Designing an antibody Fv against bacterial CutA

The target is the bacterial divalent-cation tolerance protein CutA: MTVEPEILVLSTTPTRAEAERLGRLLVDKKLVACVNIIPQITSIFLWEDSVATEEEVLLLMKSTMGRFDDIEKLIKEHHSYSVPEIIATPILKGSREYLSWIHEVTSRTS

The starting design is an antibody Fv: VH: QVQLVQSGAEVRKPGASVKVSCKASGDSISFSLISWVRQAPGQGLEWMGSIIPVLGETAYAQKFQGRVTITADESTSTAYMELSSLRSEDTAIYYCARGTSWLWAFLSWGKGTLVTVSS VL: DIQMTQSPSTLSASIGDRVTITCRASEGIKDWLAWYQQKPGKAPKLLIYKASKLQSGAPSRFSGSGSGTDFTLTISSLQPDDFATYYCQQDLTNPLTFGGGTKLEIK

Modelled complex:
């Protein structure tokens, strides 16, 4: 057991089918304890000096800091985008049972 | 492994205050539970209080409420414990100890700081 | 406050013995219990957390069991390095409380 914090990782995909495929794979490999999928978001961003607007799907992943590099590697390997969004923030507070569960799942080997 | 480095031994007279520091080398304490636990000579372990630095949340044992102040400086990864109105029975080794936001058991401990209160 | 009662307070045992130390909480604490080892002049060291989970670096001869109010630390085959004082601690709720300790001595 280490002192590494639990994290919320965000990523986007162009379609729900891709989000579901990535989510199942991440959970199956115990890289994340849970993925919530928000099926429709509007993304507004600068791309090649122009403002772009895209409809995307948001993945909210619950994991631990020590798993981030493996999460990133797996997403990059399976993502249709060449530069996928992958960011994390520490979970500031949560129920002790839920945070314990995140750690328990992500500490297992498949 | 993160080391917790505590300040050196202190000698105080009754009625004085003491402030002990605890620095986490090479790691942030922001999301940790940092606790202070004391041990009088030949005695057991007694929890005094804790802080979660990023939240500024403190808790104190009722026995020490009003006499102990626990603070943290996230920029230096250092926690502090100040005990006031010292009595001879406050003579003890004072440990800092580190848990997480959900596990309040102590994964690592400082080496302890001896505080001696004598007239 | 949750009182933690350890027994025995002192235990004499020989190298190779199976050793059992018990800890009772005054009210249910589920599995929010930790065990520590402390050698003279040194800080405590975490052995077991969540009643039964072995901490990294702790020898596999240590095991913890129990839930609710009754908990046990077991050393399957006592080694010379195991002569120390052992403390249980509940981490369900504040104030965090320790048992009175069990001093394990060589017979």
């Amino acid at each position: 057991m280490t002192v590494e914090p639990e994290i919320l990782v965000l990523s986007t995909t162009p379609t729900r089918a891709e989000a579901e495929r990535l989510g199942r794979l991440l959970v199956d490999k115990k890289l994340v304890a849970c993925v919530n999928i928000i099926p429709q978001i509007t993304s507004i961003f600068l791309w090649e000096d122009s403002v772009a607007t895209e409809e995307e799907v948001l993945l909210l992943m619950k994991s631990t800091m020590g798993r981030f590099d493996d999460i990133e590697k797996l997403i990059k390997e399976h993502h249709s985008y060449s530069v996928p969004e992958i960011i994390a923030t520490p979970i500031l507070k949560g129920s002790r049972e839920y945070l314990s569960w995140i750690h328990e799942v992500t500490s297992r080997t498949s | 492994q993160v080391q917790l480095v505590q300040s050196g031994a202190e000698v105080r007279k009754p009625g004085a205050s003491v402030k002990v520091s605890c620095k986490a080398s090479g790691d942030s304490i922001s999301f940790s539970l940092i606790s202070w636990v004391r041990q009088a000579p030949g005695q057991g372990l007694e929890w005094m209080g804790s802080i979660i630095p990023v939240l500024g949340e403190t808790a104190y044992a009722q026995k020490f409420q009003g006499r102990v102040t626990i603070t943290a400086d996230e920029s230096t990864s250092t926690a502090y414990m100040e005990l006031s109105s010292l009595r001879s029975e406050d003579t003890a080794i004072y440990y800092c100890a580190r848990g997480t936001s959900w596990l309040w058991a102590f994964l690592s401990w400082g080496k302890g700081t001896l505080v001696t209160v004598s007239s | 406050d949750i009182q933690m009662t350890q027994s025995p307070s002192t235990l004499s045992a020989s190298i190779g013995d199976r050793v059992t130390i018990t800890c009772r909480a005054s009210e249910g604490i589920k599995d929010w219990l930790a065990w520590y080892q402390q050698k003279p002049g040194k800080a405590p060291k975490l052995l077991i957390y969540k009643a039964s989970k072995l901490q990294s670096g702790a020898p596999s001869r240590f095991s913890g069991s129990g839930s609710g109010t009754d908990f046990t630390l077991t050393i399957s085959s006592l080694q010379p390095d195991d002569f120390a004082t052992y403390y249980c601690q509940q981490d369900l709720t504040n104030p965090l409380t320790f048992g009175g300790g069990t001093k394990l001595e060589i017979k």

Numbering runs sequentially along each chain, and binder residues are marked heavy or light. All structures and binding effects here are computed estimates that experiments would have to confirm.

The Fv sits across the target's N-terminus and a helix near its C-terminus. In CDR-H3, heavy W102 lies against target M1, R96, L99, S100 and H103 and hydrogen-bonds to target E6. Heavy W104 and light W32 flank target R96, which forms a salt bridge with light D91. Heavy F31 covers target P90 and L92, while heavy L103 and L107 meet target M1. Further salt bridges join heavy E57, light K30 and light K53 to target K93, E97 and E104, respectively.

Each round is compared with the parent sequence, the best design so far.

1. Heavy L55→K / heavy R98→F / light L92→V is predicted to reduce binding sharply. In the parent sequence, heavy L55 rests on target K93, heavy R98 on target V3, and light L92 makes a backbone hydrogen bond to target R96. The variant has no reliable pose, so its contacts are unknown. A lysine beside target K93 could be repelled, but any of the substitutions may be responsible.

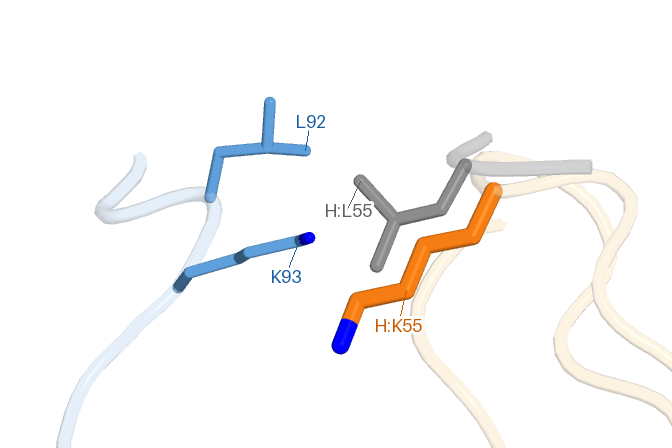
Heavy L55→K beside target L92 and K93, with the old side chain gray, the new one orange and target residues blue. Each close-up shows one of several predicted models, with close polar atoms joined by dashes; the text counts only contacts that most of the models share.

2. Heavy L103→W / light Q55→I is computed to weaken binding to the target. Heavy L103 lies against target M1, whereas the tryptophan only grazes target V3. The isoleucine touches target M1 but cannot replace the glutamine's hydrogen bond to its backbone. Light S56 also loses its bond there, and heavy R98 leaves target V3. The hold on the N-terminus seems to loosen.

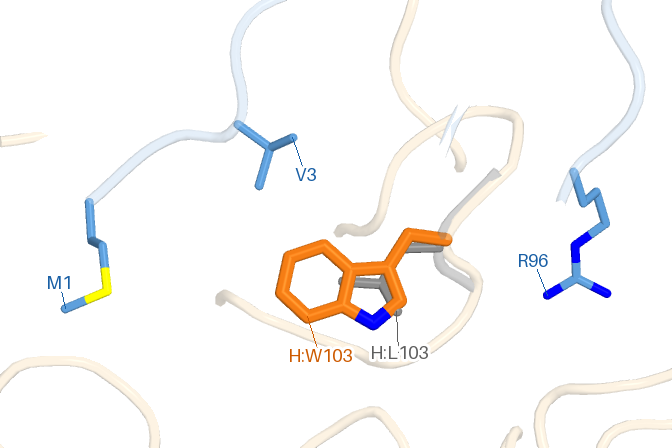
Heavy L103→W with target M1, V3 and R96.

3. Heavy F31→W / heavy L107→N is expected to weaken the complex. The larger ring keeps target P90 but loses target L92. The asparagine gains a hydrogen bond to the target M1 backbone and gives up target V3. Heavy W102 gains a bond to target H103, but its packing on target M1 and the light S56 bond both go. The new polar contacts apparently do not repay these losses.

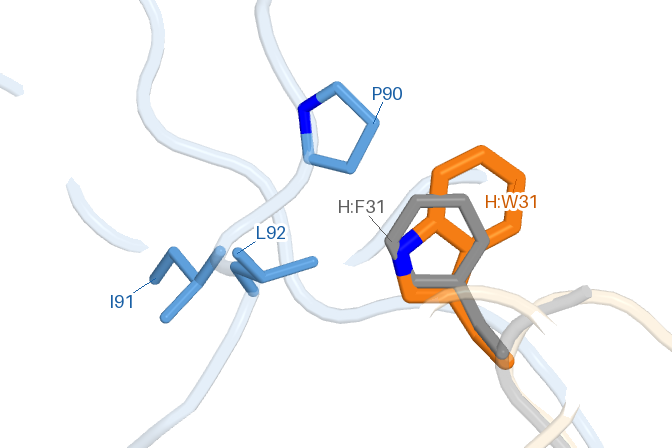
Heavy F31→W with target P90, I91 and L92.

4. Heavy V54→F / heavy S101→Y appears highly detrimental to predicted binding. Heavy V54 sits against target L92, and heavy S101 just brushes target E6 and L99. No dependable pose emerges with the two aromatic rings. Crowding is plausible, since both replace small side chains.

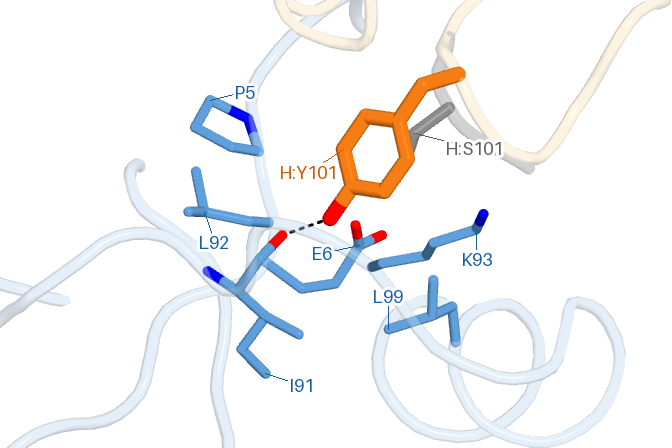
Heavy S101→Y with target P5, E6, I91, L92, K93 and L99.

5. For light W32→D / light D91→W, the prediction is much poorer binding. The pair removes both a ring lying against target R96 and the carboxylate that pairs with its charge. An aspartate and a tryptophan are still present, but the model cannot place the variant with confidence, which suggests that their exact positions matter.

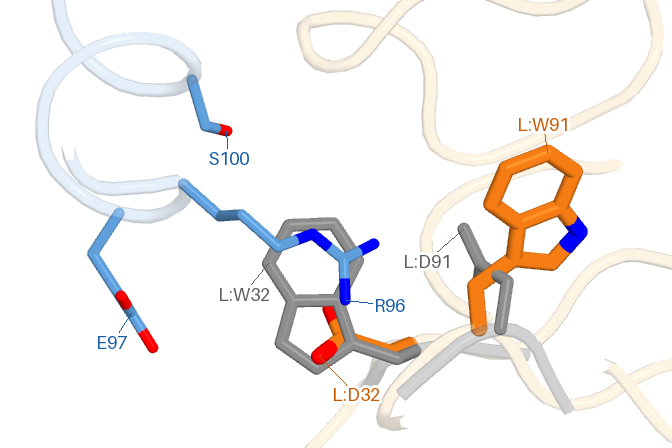
Light W32→D / light D91→W, laid onto the parent sequence's pose, with target R96, E97 and S100.

6. Heavy G99→L / heavy W102→Y / light K50→Y is predicted to weaken binding greatly, and yields no trustworthy pose. Heavy G99 has no stable target contact and light K50 only skims target S100, so shrinking the widely connected heavy W102 is an obvious suspect. However, replacing a glycine could also distort CDR-H3.

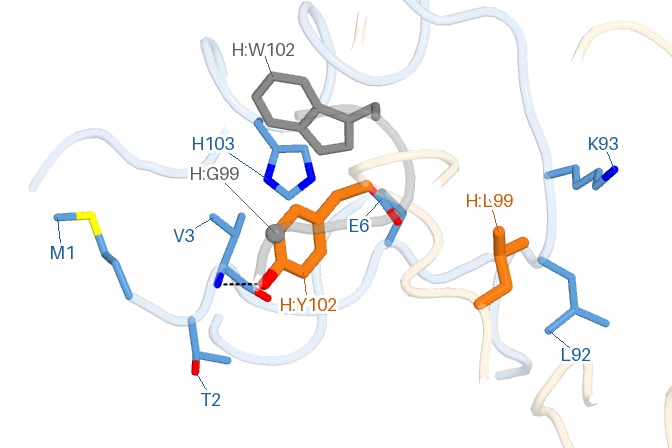
Heavy W102→Y and heavy G99→L with target M1, T2, V3, E6, L92, K93 and H103.

7. Heavy D27→M / heavy W102→T is expected to weaken the complex severely, again leaving the pose uncertain. Heavy D27 is marginal, scarcely reaching target V3. Threonine is far too small to span target M1 and the helix as the indole does, making that substitution the likelier cause.

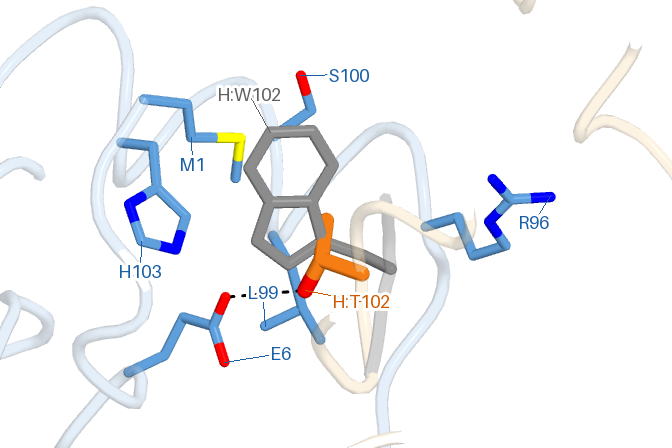
Heavy W102→T with target M1, E6, R96, L99, S100 and H103.

8. Heavy L103→D / heavy W104→Y appears detrimental to modelled binding. The new residues still meet target M1 and R96, respectively. Light Y49 gains a hydrogen bond to the target M1 backbone as light S56 loses one, and light W32 picks up target E97. These contacts explain little, although a carboxylate is a poor partner for methionine's nonpolar side chain.

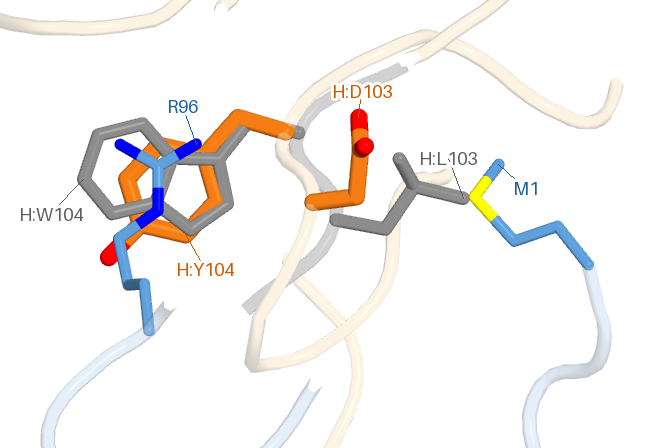
Heavy L103→D / heavy W104→Y with target M1 and R96.

9. For heavy S101→T / light L92→D, the prediction is enhanced binding, and this variant becomes the parent sequence. Threonine brushes target E6 and L99 as serine did, and aspartate keeps the backbone hydrogen bond to target R96. The only gain is heavy F31 reaching target P5. Negative charge near target R96 may help, though no new salt bridge appears and the cause is unclear.

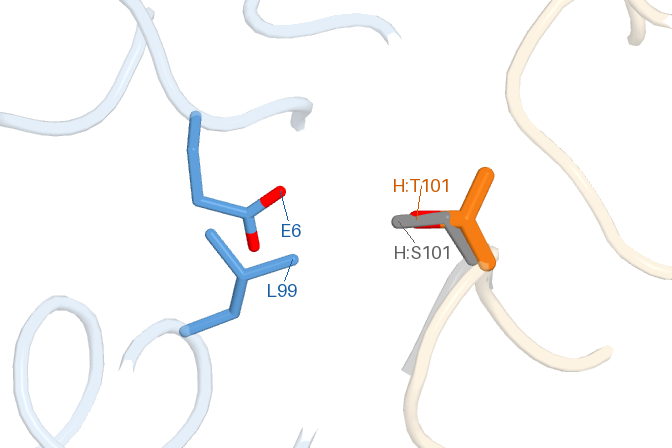
Heavy S101→T with target E6 and L99.

10. Heavy L103→E / light S56→G is computed to weaken binding greatly. Glutamate still lies against target M1, and glycine grazes that residue as serine does in the current parent sequence. Heavy L55 loses a contact with target L92, hardly enough to explain so large a drop. As in round 8, an unpaired charge against methionine may be costly.

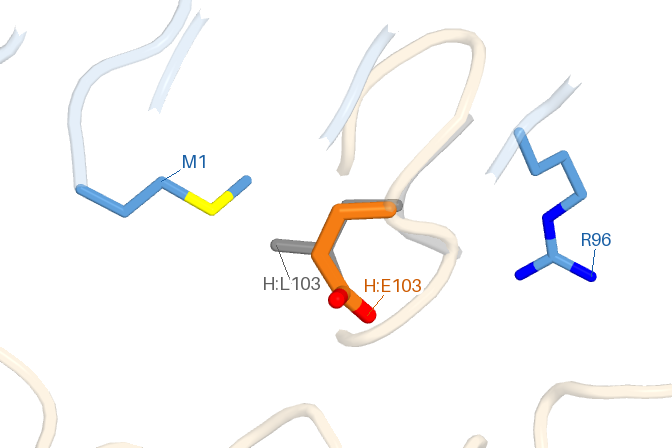
Heavy L103→E with target M1 and R96.

11. Heavy F31→W / heavy W102→F / light D92→Q is expected to weaken the complex. Tryptophan at heavy 31 keeps target P90 and L92 but misses target P5. Phenylalanine at heavy 102 preserves the broad packing, though without the indole NH it cannot hydrogen-bond to target E6. Glutamine retains the backbone bond to target R96 but removes a nearby negative charge. Each could contribute.

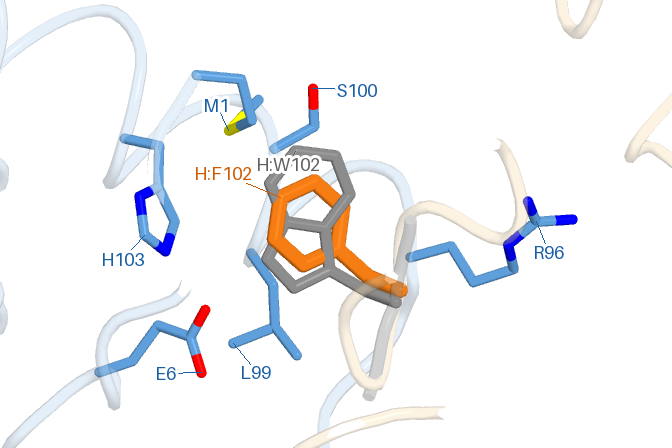
Heavy W102→F with target M1, E6, R96, L99, S100 and H103.

12. Heavy T101→K / heavy L107→Y / light N94→D appears beneficial to predicted binding, and all three substitutions enter the parent sequence. Where threonine made only glancing contact, lysine forms a salt bridge with target E6, hydrogen-bonds to the target I91 backbone and lies along target L92 and L99. Its long, flexible stem and charged tip suit this mixed surface. Tyrosine adds target V3 to the leucine's contact with target M1, while light 94 has no lasting contact either way. Heavy R98 leaves target V3, and the hydrogen bonds from heavy W102 to target E6 and from light Q55 to target M1 disappear. The lysine probably matters most, but it is not tested alone.

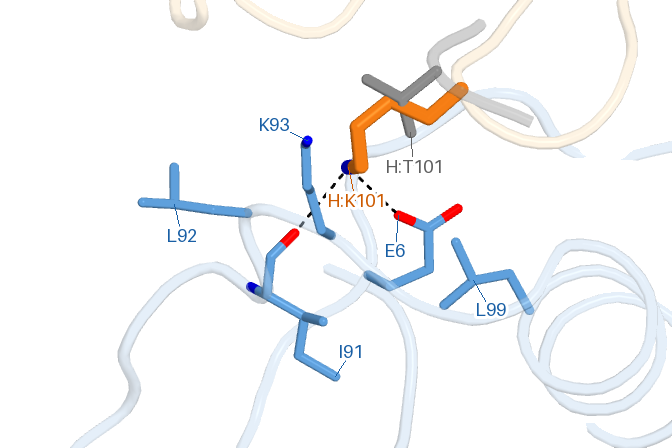
Heavy T101→K with target E6, I91, L92, K93 and L99.

13. For heavy F31→M / light K30→Y / light S56→R, the prediction is reduced binding. Methionine keeps target P5, P90 and L92, though perhaps less snugly than a flat ring. Tyrosine loses the lysine's faint contact with target E97, and arginine loses the serine's hydrogen bond to the target M1 backbone. Heavy T100 also leaves target V3, so the N-terminus may again be less well held.

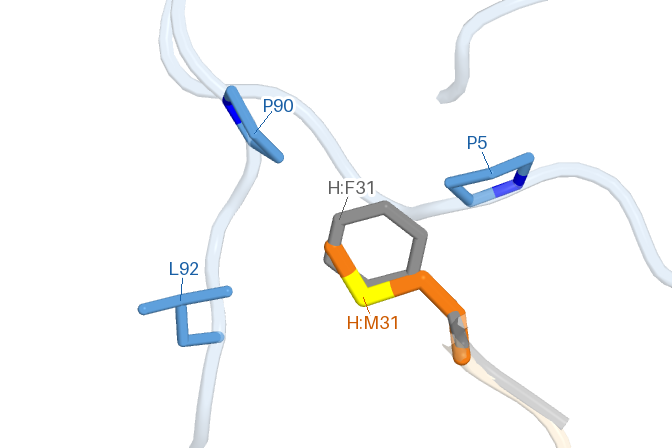
Heavy F31→M with target P5, P90 and L92.

14. Heavy K101→P / heavy W104→Y is predicted to weaken binding sharply. Proline keeps none of the lysine's contacts and may constrain the loop, while tyrosine still meets target R96. Heavy F31 loses target P5 and heavy W102 loses target M1. The hydrogen bonds lost in round 12 return, and light K53 packs against target E104, apparently without compensating. This supports an important role for the lysine, though the tyrosine may share the cost.

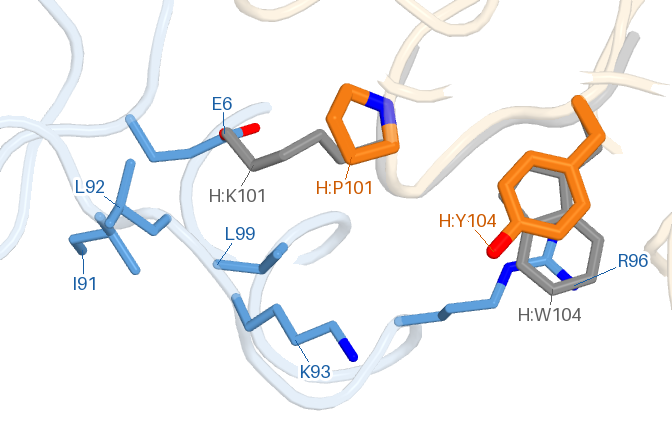
Heavy K101→P / heavy W104→Y with target E6, I91, L92, K93, R96 and L99.

15. Heavy Y107→T / light D92→Y is expected to weaken the complex greatly. Threonine reaches target M1 but not V3, and light S56 loses its bond to the target M1 backbone. Tyrosine at light 92 makes a backbone hydrogen bond to target R96, which the aspartate now only brushes. Reduced cover of the N-terminus, the lost negative charge, or both may outweigh that gain.

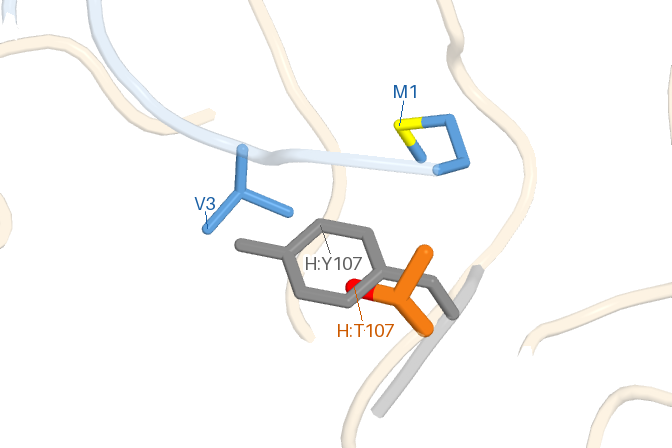
Heavy Y107→T with target M1 and V3.

The best design overall comes from round 12: VH: QVQLVQSGAEVRKPGASVKVSCKASGDSISFSLISWVRQAPGQGLEWMGSIIPVLGETAYAQKFQGRVTITADESTSTAYMELSSLRSEDTAIYYCARGTKWLWAFYSWGKGTLVTVSS VL: DIQMTQSPSTLSASIGDRVTITCRASEGIKDWLAWYQQKPGKAPKLLIYKASKLQSGAPSRFSGSGSGTDFTLTISSLQPDDFATYYCQQDDTDPLTFGGGTKLEIK

Relative to the start, it carries heavy S101→K / heavy L107→Y / light L92→D / light N94→D. Its predicted binding is far better, and its modelled interface is moderately confident.

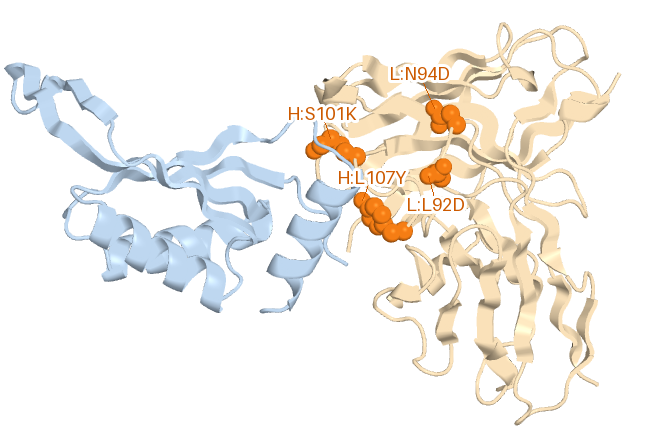
The whole final complex, with the target pale blue, the binder pale orange and side chains that differ from the start shown as orange spheres.

What does CutA want from a binder? Because substitutions always come in groups, these single-position preferences are inferences. The predictions favor a CDR-H3 with lysine at heavy 101 to reach target E6 and the I91 backbone, and tryptophan at heavy 102 to span target M1 and the helix. Around target R96, they favor tryptophans at heavy 104 and light 32 and aspartate at light 91, possibly helped by another at light 92.

At the target's N-terminus, they favor leucine at heavy 103, a large ring at heavy 107 and a small hydrogen-bonding residue at light 56. Phenylalanine at heavy 31 suits the nonpolar patch of target P5, P90 and L92. At the edges, heavy E57 and light K53 complement the charges of target K93 and E104.

The predictions argue against acids or tryptophan at heavy 103, smaller residues at heavy 102, proline or tyrosine at heavy 101, short polar residues at heavy 107, and rearranging the groups around target R96.